# Substitutions at the interface of a minibinder and a DUF4031 protein

The target is a DUF4031 domain-containing protein from Actinomycetota, possibly one domain of it, and the binder is a helical minibinder of 67 residues.

Target sequence: MLLIDRPIFHRDGRRFAHLISDLSLDELHDGARRLGLDRSFHRDHYDIPEEYVGEVLAAGVHQVDPREIVHALRRAGLRASRLQR

Starting binder sequence: SNASARGNASQETMDDLVEISEILIDDGYITSVADIRYYVDFWGDKYGLSEKQQRELEAIVRERLAQ

In silico complex, binder last:
Amino acid sequence: MLLIDRPIFHRDGRRFAHLISDLSLDELHDGARRLGLDRSFHRDHYDIPEEYVGEVLAAGVHQVDPREIVHALRRAGLRASRLQR
Amino acid sequence: SNASARGNASQETMDDLVEISEILIDDGYITSVADIRYYVDFWGDKYGLSEKQQRELEAIVRERLAQ
């Protein structure tokens, strides 16, 4: 399932949300392709500008709390823990 | 809710917030102490962190940022 948080993350005068998959990077990239995202991928997520979040939600992506983003990435094995670095 | 109704956040919550903060450093969302205080204050209100827990979280994130 594709998940997105809220656009509360401020960088370079813009606000962003994070798009992830709770299953695999393959699902994430397939979803990002359908959403027209081609340059915002970093490690395990896409950075979604605040003005685009409405379109992502309209496409049926589930909005979740930031802690659920971290939990989902851990459960899917998509983000290395701090101890693995 | 009032100050007497605030409990300590769980260790799982604190661990999650550390991991979120590390992601924010790695992705360039946290670049200064001012950024750290913004997110710690936000997390404190959202997840019910005590003042002690907010100080602990800030100290960890400051140390990570300095690396």
């Amino acid at each position: 399932m594709l998940l997105i948080d809220r656009p509360i993350f401020h960088r370079d005068g813009r606000r962003f949300a994070h798009l992830i998959s709770d299953l695999s990077l393959d699902e994430l990239h397939d979803g990002a392709r359908r959403l027209g995202l081609d340059r915002s991928f970093h490690r395990d997520h896409y950075d979604i500008p605040e003005e685009y979040v409405g379109e992502v939600l309209a496409a049926g992506v589930h909005q979740v709390d930031p802690r659920e983003i971290v939990h989902a990435l851990r459960r899917a094995g998509l983000r290395a823990s701090r101890l693995q670095r | 809710s009032n100050a007497s109704a605030r409990g300590n956040a769980s260790q799982e919550t604190m661990d999650d917030l550390v991991e979120i903060s590390e992601i924010l450093i790695d992705d360039g969302y946290i670049t200064s102490v001012a950024d750290i205080r913004y997110y710690v204050d936000f997390w404190g209100d959202k997840y019910g962190l005590s003042e002690k827990q907010q100080r602990e979280l800030e100290a960890i994130v400051r140390e990570r940022l300095a690396q």

The site combines exposed nonpolar side chains with many arginines. A target helix carrying Pro66, Arg67, Val70, His71 and Arg74 meets the binder's first helix, which also reaches target Arg43 and Arg79. The binder's second helix lies against target Ile8, Phe9, His10 and Asp65. All structures and binding outcomes here are computer predictions, not measurements.

## Step 1: T13V

The substitution T13V, in the first helix, raises predicted affinity greatly over the starting design. Binder Thr13 both hydrogen bonds to target Arg67 and rests against it, whereas the similarly sized valine keeps only the packing. A nonpolar surface may suit the arginine's aliphatic stem better. Elsewhere, binder Asp26 gains contact with target Arg82, and binder Tyr38 a hydrogen bond to target His10. Val13 is carried forward.

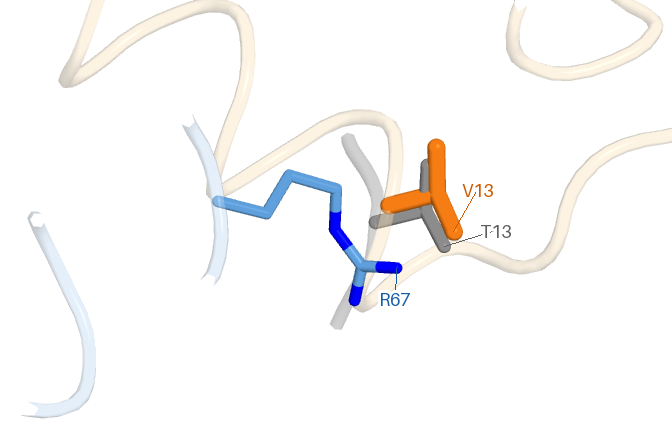
T13V beside target Arg67, with the old side chain in gray, the new one in orange and the target residue in blue. Dashes in these pictures mark polar contacts in a single prediction; only those that persist from model to model count as bonds in the text.

## Step 2: V13W and Y38Q

Predicted affinity falls sharply when V13W is combined with Y38Q in the second helix. The variant has no reliable modelled pose, so its contacts are unknown. Tryptophan may be too bulky beside target Arg67, or glutamine may fail to replace the tyrosine's contacts with target Ile8 and His10. Neither is kept.

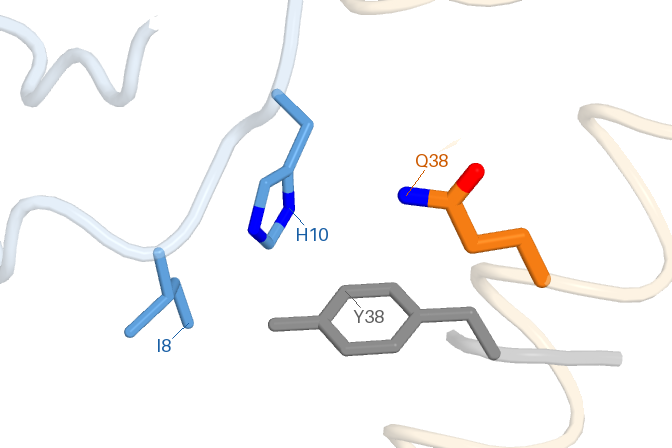
Y38Q with target Ile8 and His10.

## Step 3: L24W

With L24W, in the first helix, predicted affinity is much lower than in the best design so far. Tryptophan retains the leucine's contact with target Phe9 and reaches target His18. However, binder Asp27 shifts a hydrogen bond from target His42 to His18, and binder Tyr38 loses its bond to the backbone of target Ile8. The larger ring probably disturbs the surrounding fit, and Leu24 stays.

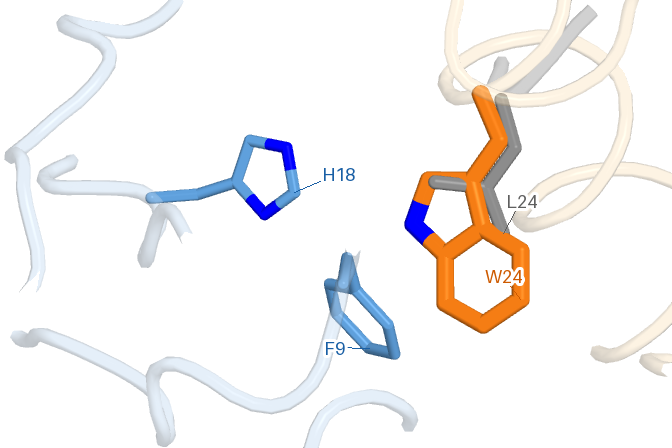
L24W with target Phe9 and His18.

## Step 4: E19D

E19D, also in the first helix, leaves predicted affinity essentially unchanged. The shorter acid still touches target Val70 and forms a salt bridge with target Arg74, but gives up the glutamate's contacts with target Arg79. Those appear dispensable here. The best design so far retains Glu19.

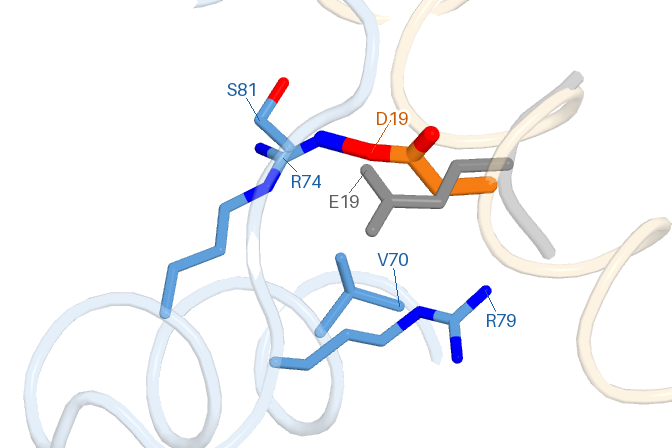
E19D with target Val70, Arg74, Arg79 and Ser81.

## Step 5: E19W

Predicted affinity rises with E19W. The glutamate's salt bridges to target Arg74 and Arg79 give way to an indole lying across target Val70, Arg74, Ala80 and Ser81. Binder Asp26 and Asp27 now pair with target Arg79, although binder Asp16 loses its bridge to target Arg74. Broader packing and the new pairings plausibly outweigh the losses. Trp19 is carried forward with Val13.

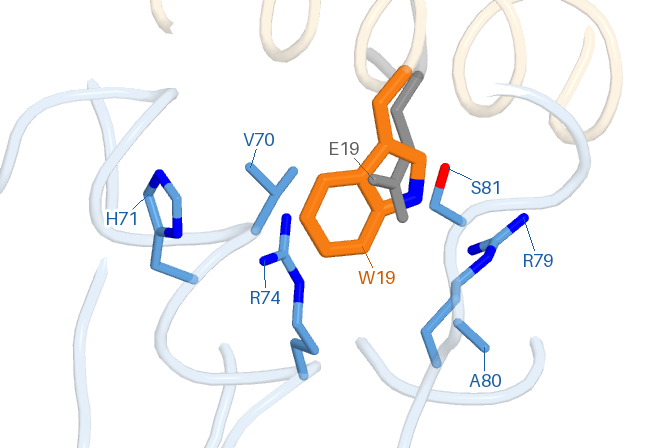
E19W with target Val70, Arg74, Arg79, Ala80 and Ser81.

## Step 6: Y29F

Y29F, in the loop after the first helix, lowers predicted affinity. The ring still sits against target Phe9, His10, Arg11 and Phe16, but without its hydroxyl it cannot hydrogen bond to target His18 and Asp47. If a ring occupies this partly polar pocket, it seems to fit better with a polar tip. The substitution is not kept.

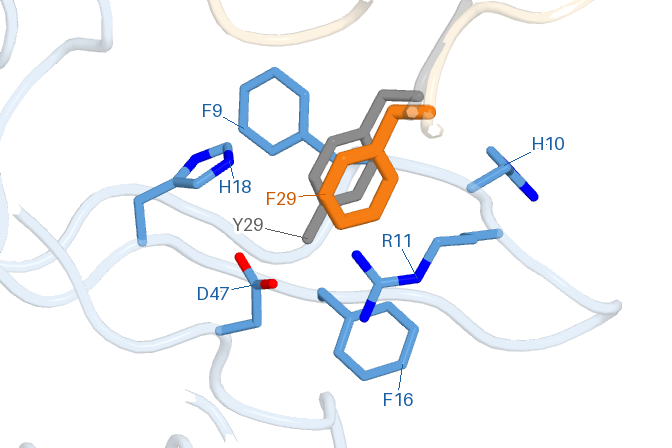
Y29F with target Phe9, His10, Arg11, Phe16, His18 and Asp47.

## Step 7: Y39V

A large fall in predicted affinity follows Y39V, in the second helix. Valine still touches target Phe9 but cannot make the tyrosine's hydrogen bond to the backbone of target His10. Neighbouring binder Tyr38 also loses its packing against target His10 and its bond to target Ile8. Binder Tyr39, which is retained, may therefore help position this helix against the target strand.

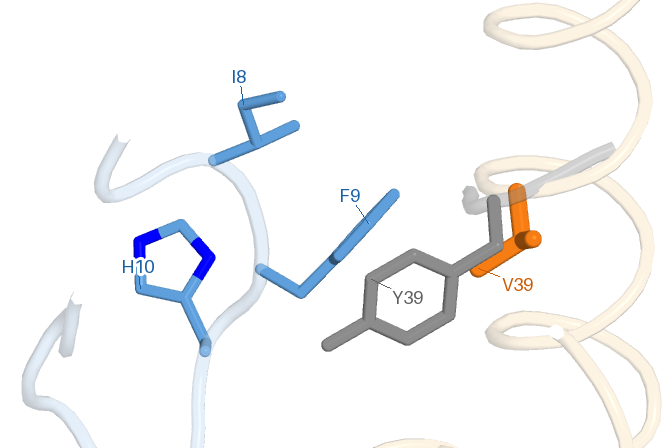
Y39V with target Ile8, Phe9 and His10.

## Step 8: E22K and D26E

Together, E22K and D26E in the first helix give lower predicted affinity. Binder Glu22 only grazes the target, whereas lysine contacts target Leu83 and bonds to its backbone. Binder Glu26 keeps the aspartate's salt bridge to target Arg79 and adds one to target Arg43. These apparent gains do not explain the result, and the pair is set aside.

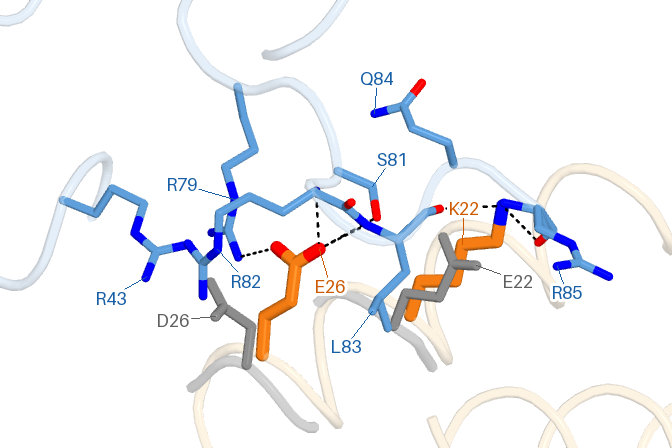
E22K and D26E with target Arg43, Arg79, Arg82 and Leu83.

## Step 9: W19D and L24A

Predicted affinity is far lower with W19D and L24A. Binder Asp19 exchanges the tryptophan's broad packing for a salt bridge to target Arg74, while still touching target Val70. Binder Ala24 scarcely reaches target Phe9. Losing the leucine's hydrophobic contact is a plausible cause, though this step does not isolate it. The best design so far is unchanged.

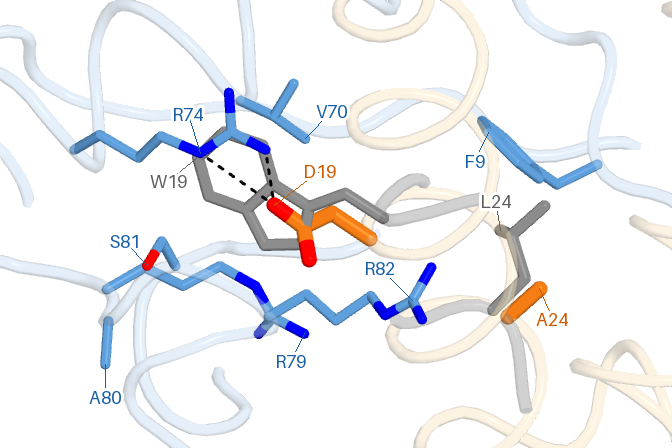
W19D and L24A with target Phe9, Val70, Arg74, Ala80 and Ser81.

## Step 10: E12D and Y47M

Pairing E12D in the first helix with Y47M in the second makes predicted affinity fall steeply. Either acid at binder position 12 makes only marginal contact with target Arg67. Methionine still lies against that arginine but loses the tyrosine's packing and hydrogen bond with target Asp65, which makes Y47M the likelier cause. Both substitutions are dropped.

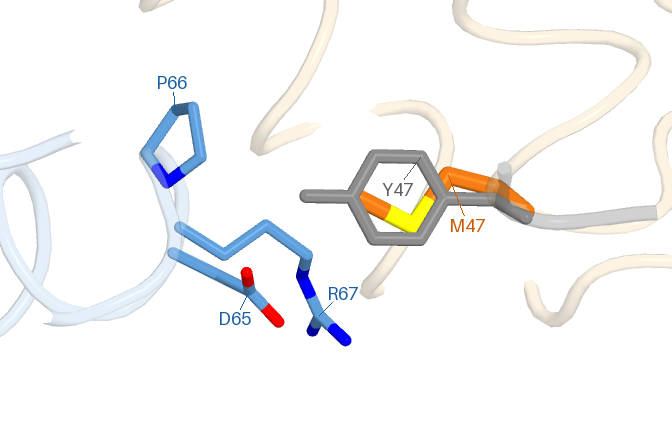
Y47M with target Asp65, Pro66 and Arg67.

## Step 11: D27Q and G28W

D27Q and G28W, where the first helix runs into the loop, lower predicted affinity greatly. The variant cannot be placed on the target with confidence. Beforehand, binder Asp27 hydrogen bonds to target Arg11 and His42 and pairs with target Arg79, while binder Gly28 just brushes target Arg11. Removing the charge may cost the salt bridge, and replacing glycine may strain the turn. Neither is carried forward.

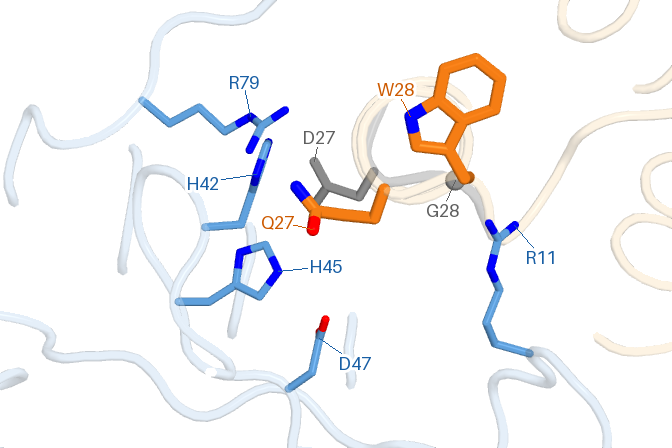
D27Q and G28W with target Arg11, His42, His45, Asp47 and Arg79.

## Step 12: Y29D and Y47W

The variant carrying Y29D and Y47W has much lower predicted affinity. With no dependable pose, any explanation is tentative. Binder Asp29 would bring a negative charge near target Asp47, and binder Trp47 would lack the hydroxyl that bonds to target Asp65. Both tyrosines stay in the best design so far.

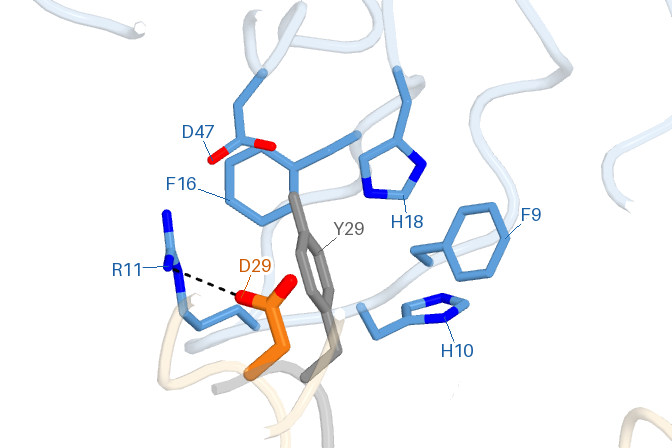
Y29D with target Phe9, His10, Arg11, Phe16, His18 and Asp47.

## Step 13: W19D and Y29T

With W19D and Y29T, predicted affinity is higher. Binder Asp19 trades the indole's wider packing for a salt bridge to target Arg74, which binder Asp16 also regains. Threonine largely vacates the tyrosine's pocket, only skimming target Phe9, His10 and Arg11. Binder Asp27 gains hydrogen bonds to target His18 and His45, while losing its bond to target His42 and its bridge to target Arg79.

The smaller loop residue may let binder Asp27 settle among the histidines. Steps 4 and 5 suggest no advantage for Asp19 alone, but Y29T is never tested alone, so the gain belongs to the pair. Both are carried forward with Val13.

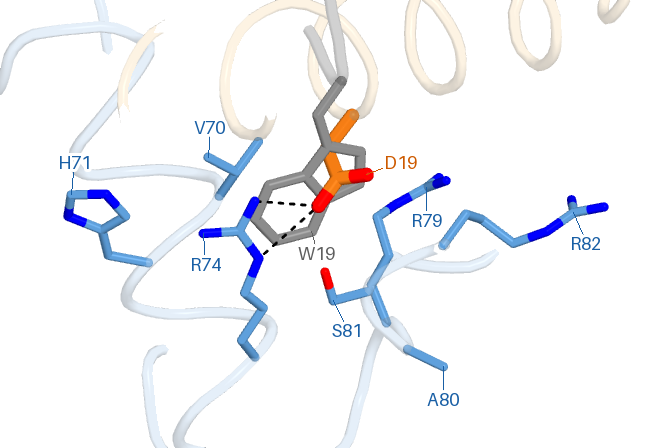
W19D with target Val70, Arg74, Arg79, Ala80 and Ser81.

## Step 14: R64E

Predicted affinity holds about level with R64E, in the third helix. Binder Arg64 sits near the like charge of target Arg82, and glutamate turns this into a salt bridge. Binder Asp19, Ile60 and Glu63 also gain contacts with that arginine. The added contacts bring no clear benefit, perhaps because water competes for them, and Arg64 remains.

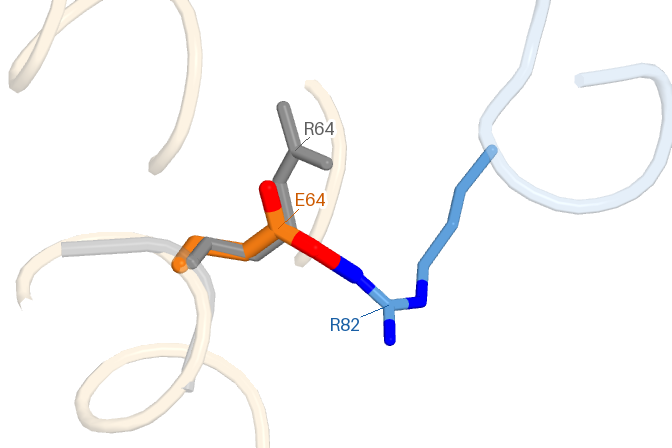
R64E with target Arg82.

## Step 15: D16N and E63L

Combining D16N in the first helix with E63L in the third lowers predicted affinity sharply. No trustworthy pose results. In the best design so far, binder Asp16 bridges target Arg67 and Arg74 and hydrogen bonds to target His71, whereas binder Glu63 has no persistent target contact. Neutralising the aspartate is the more probable cause, although an effect of the leucine cannot be excluded. Neither is kept.

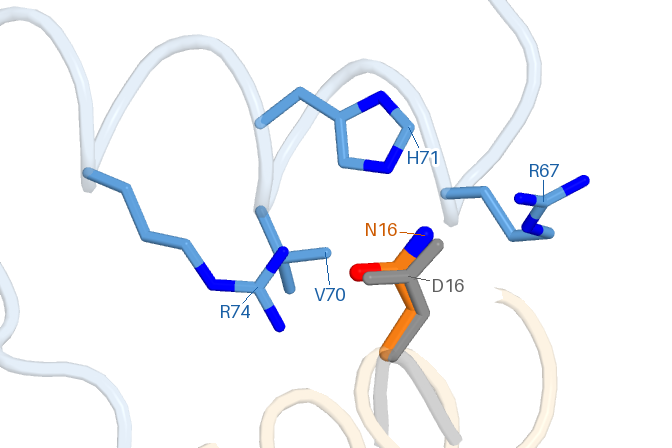
D16N laid onto the earlier design's pose, with target Arg67, Val70, His71 and Arg74.

## Step 16: D19E and T29E

Predicted affinity falls far below the best design so far with D19E and T29E. The binder's placement is uncertain, so the new contacts are unknown. In step 4, both acids at binder position 19 reach target Val70 and Arg74 and perform alike. Suspicion thus rests on binder Glu29, which could put a charge near target Asp47 where threonine makes little contact. The pair is discarded.

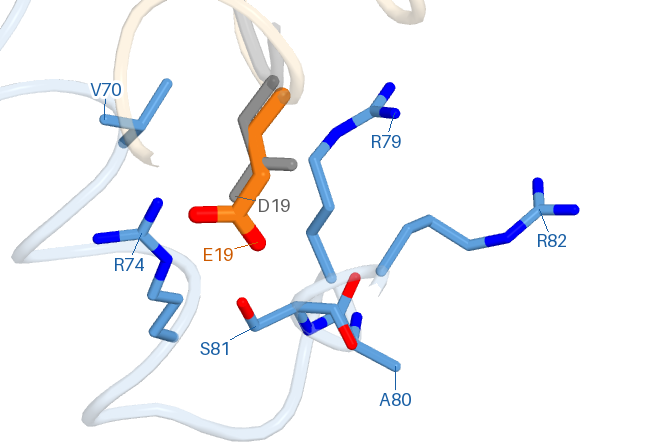
D19E laid onto the earlier design's pose, with target Val70, Arg74 and Arg79.

## The design carrying T13V, E19D and Y29T

The best design overall comes from step 13. It has a confidently modelled interface and much higher predicted affinity than the start.

Final binder sequence: SNASARGNASQEVMDDLVDISEILIDDGTITSVADIRYYVDFWGDKYGLSEKQQRELEAIVRERLAQ

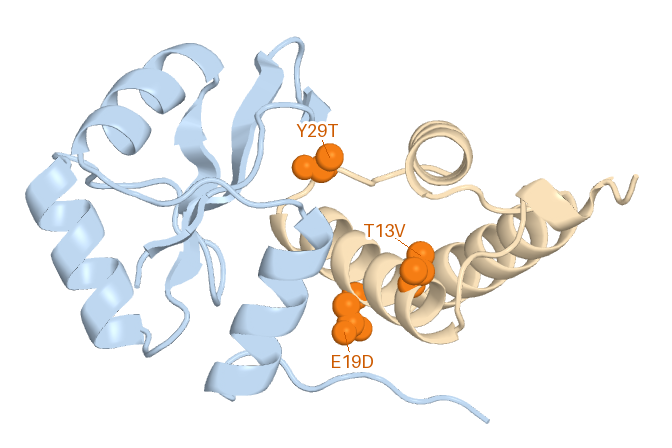
The whole final complex, with the target in pale blue, the binder in pale orange and the side chains changed by T13V, E19D and Y29T as orange spheres.

## What the target asks of a binder

The predictions favor a first helix that offers both acids and compact nonpolar side chains. Binder Asp16 and Asp19 meet the target helix bearing Arg67 and Arg74, binder Asp26 pairs with target Arg43 and Arg79, and binder Asp27 engages target Arg11, His18 and His45. Binder position 19 also accepts glutamate, and tryptophan improves on that when Tyr29 is present. Valine at binder position 13, against target Arg67, gives the clearest single gain, while binder Ile20 covers target Pro66 and Val70, and binder Leu24 appears well sized for target Phe9.

On the second helix, the predictions favor aromatic residues. Binder Tyr39 and Tyr47 combine packing with hydrogen bonds to target His10 and Asp65, respectively. Binder Phe42 and Trp43 cover target Ile8, although neither is varied. In the loop, threonine at binder position 29 is favored together with Asp19.

The predictions argue directly against tryptophan at binder position 24, phenylalanine at 29 and valine at 39. Paired substitutions also caution, less firmly, against bulk at 13 or 28, alanine at 24, amides at 16 or 27, acids at 29, and replacing Tyr38 or Tyr47. Extra contacts around target Arg82 and Leu83 bring no predicted gain in the variants examined.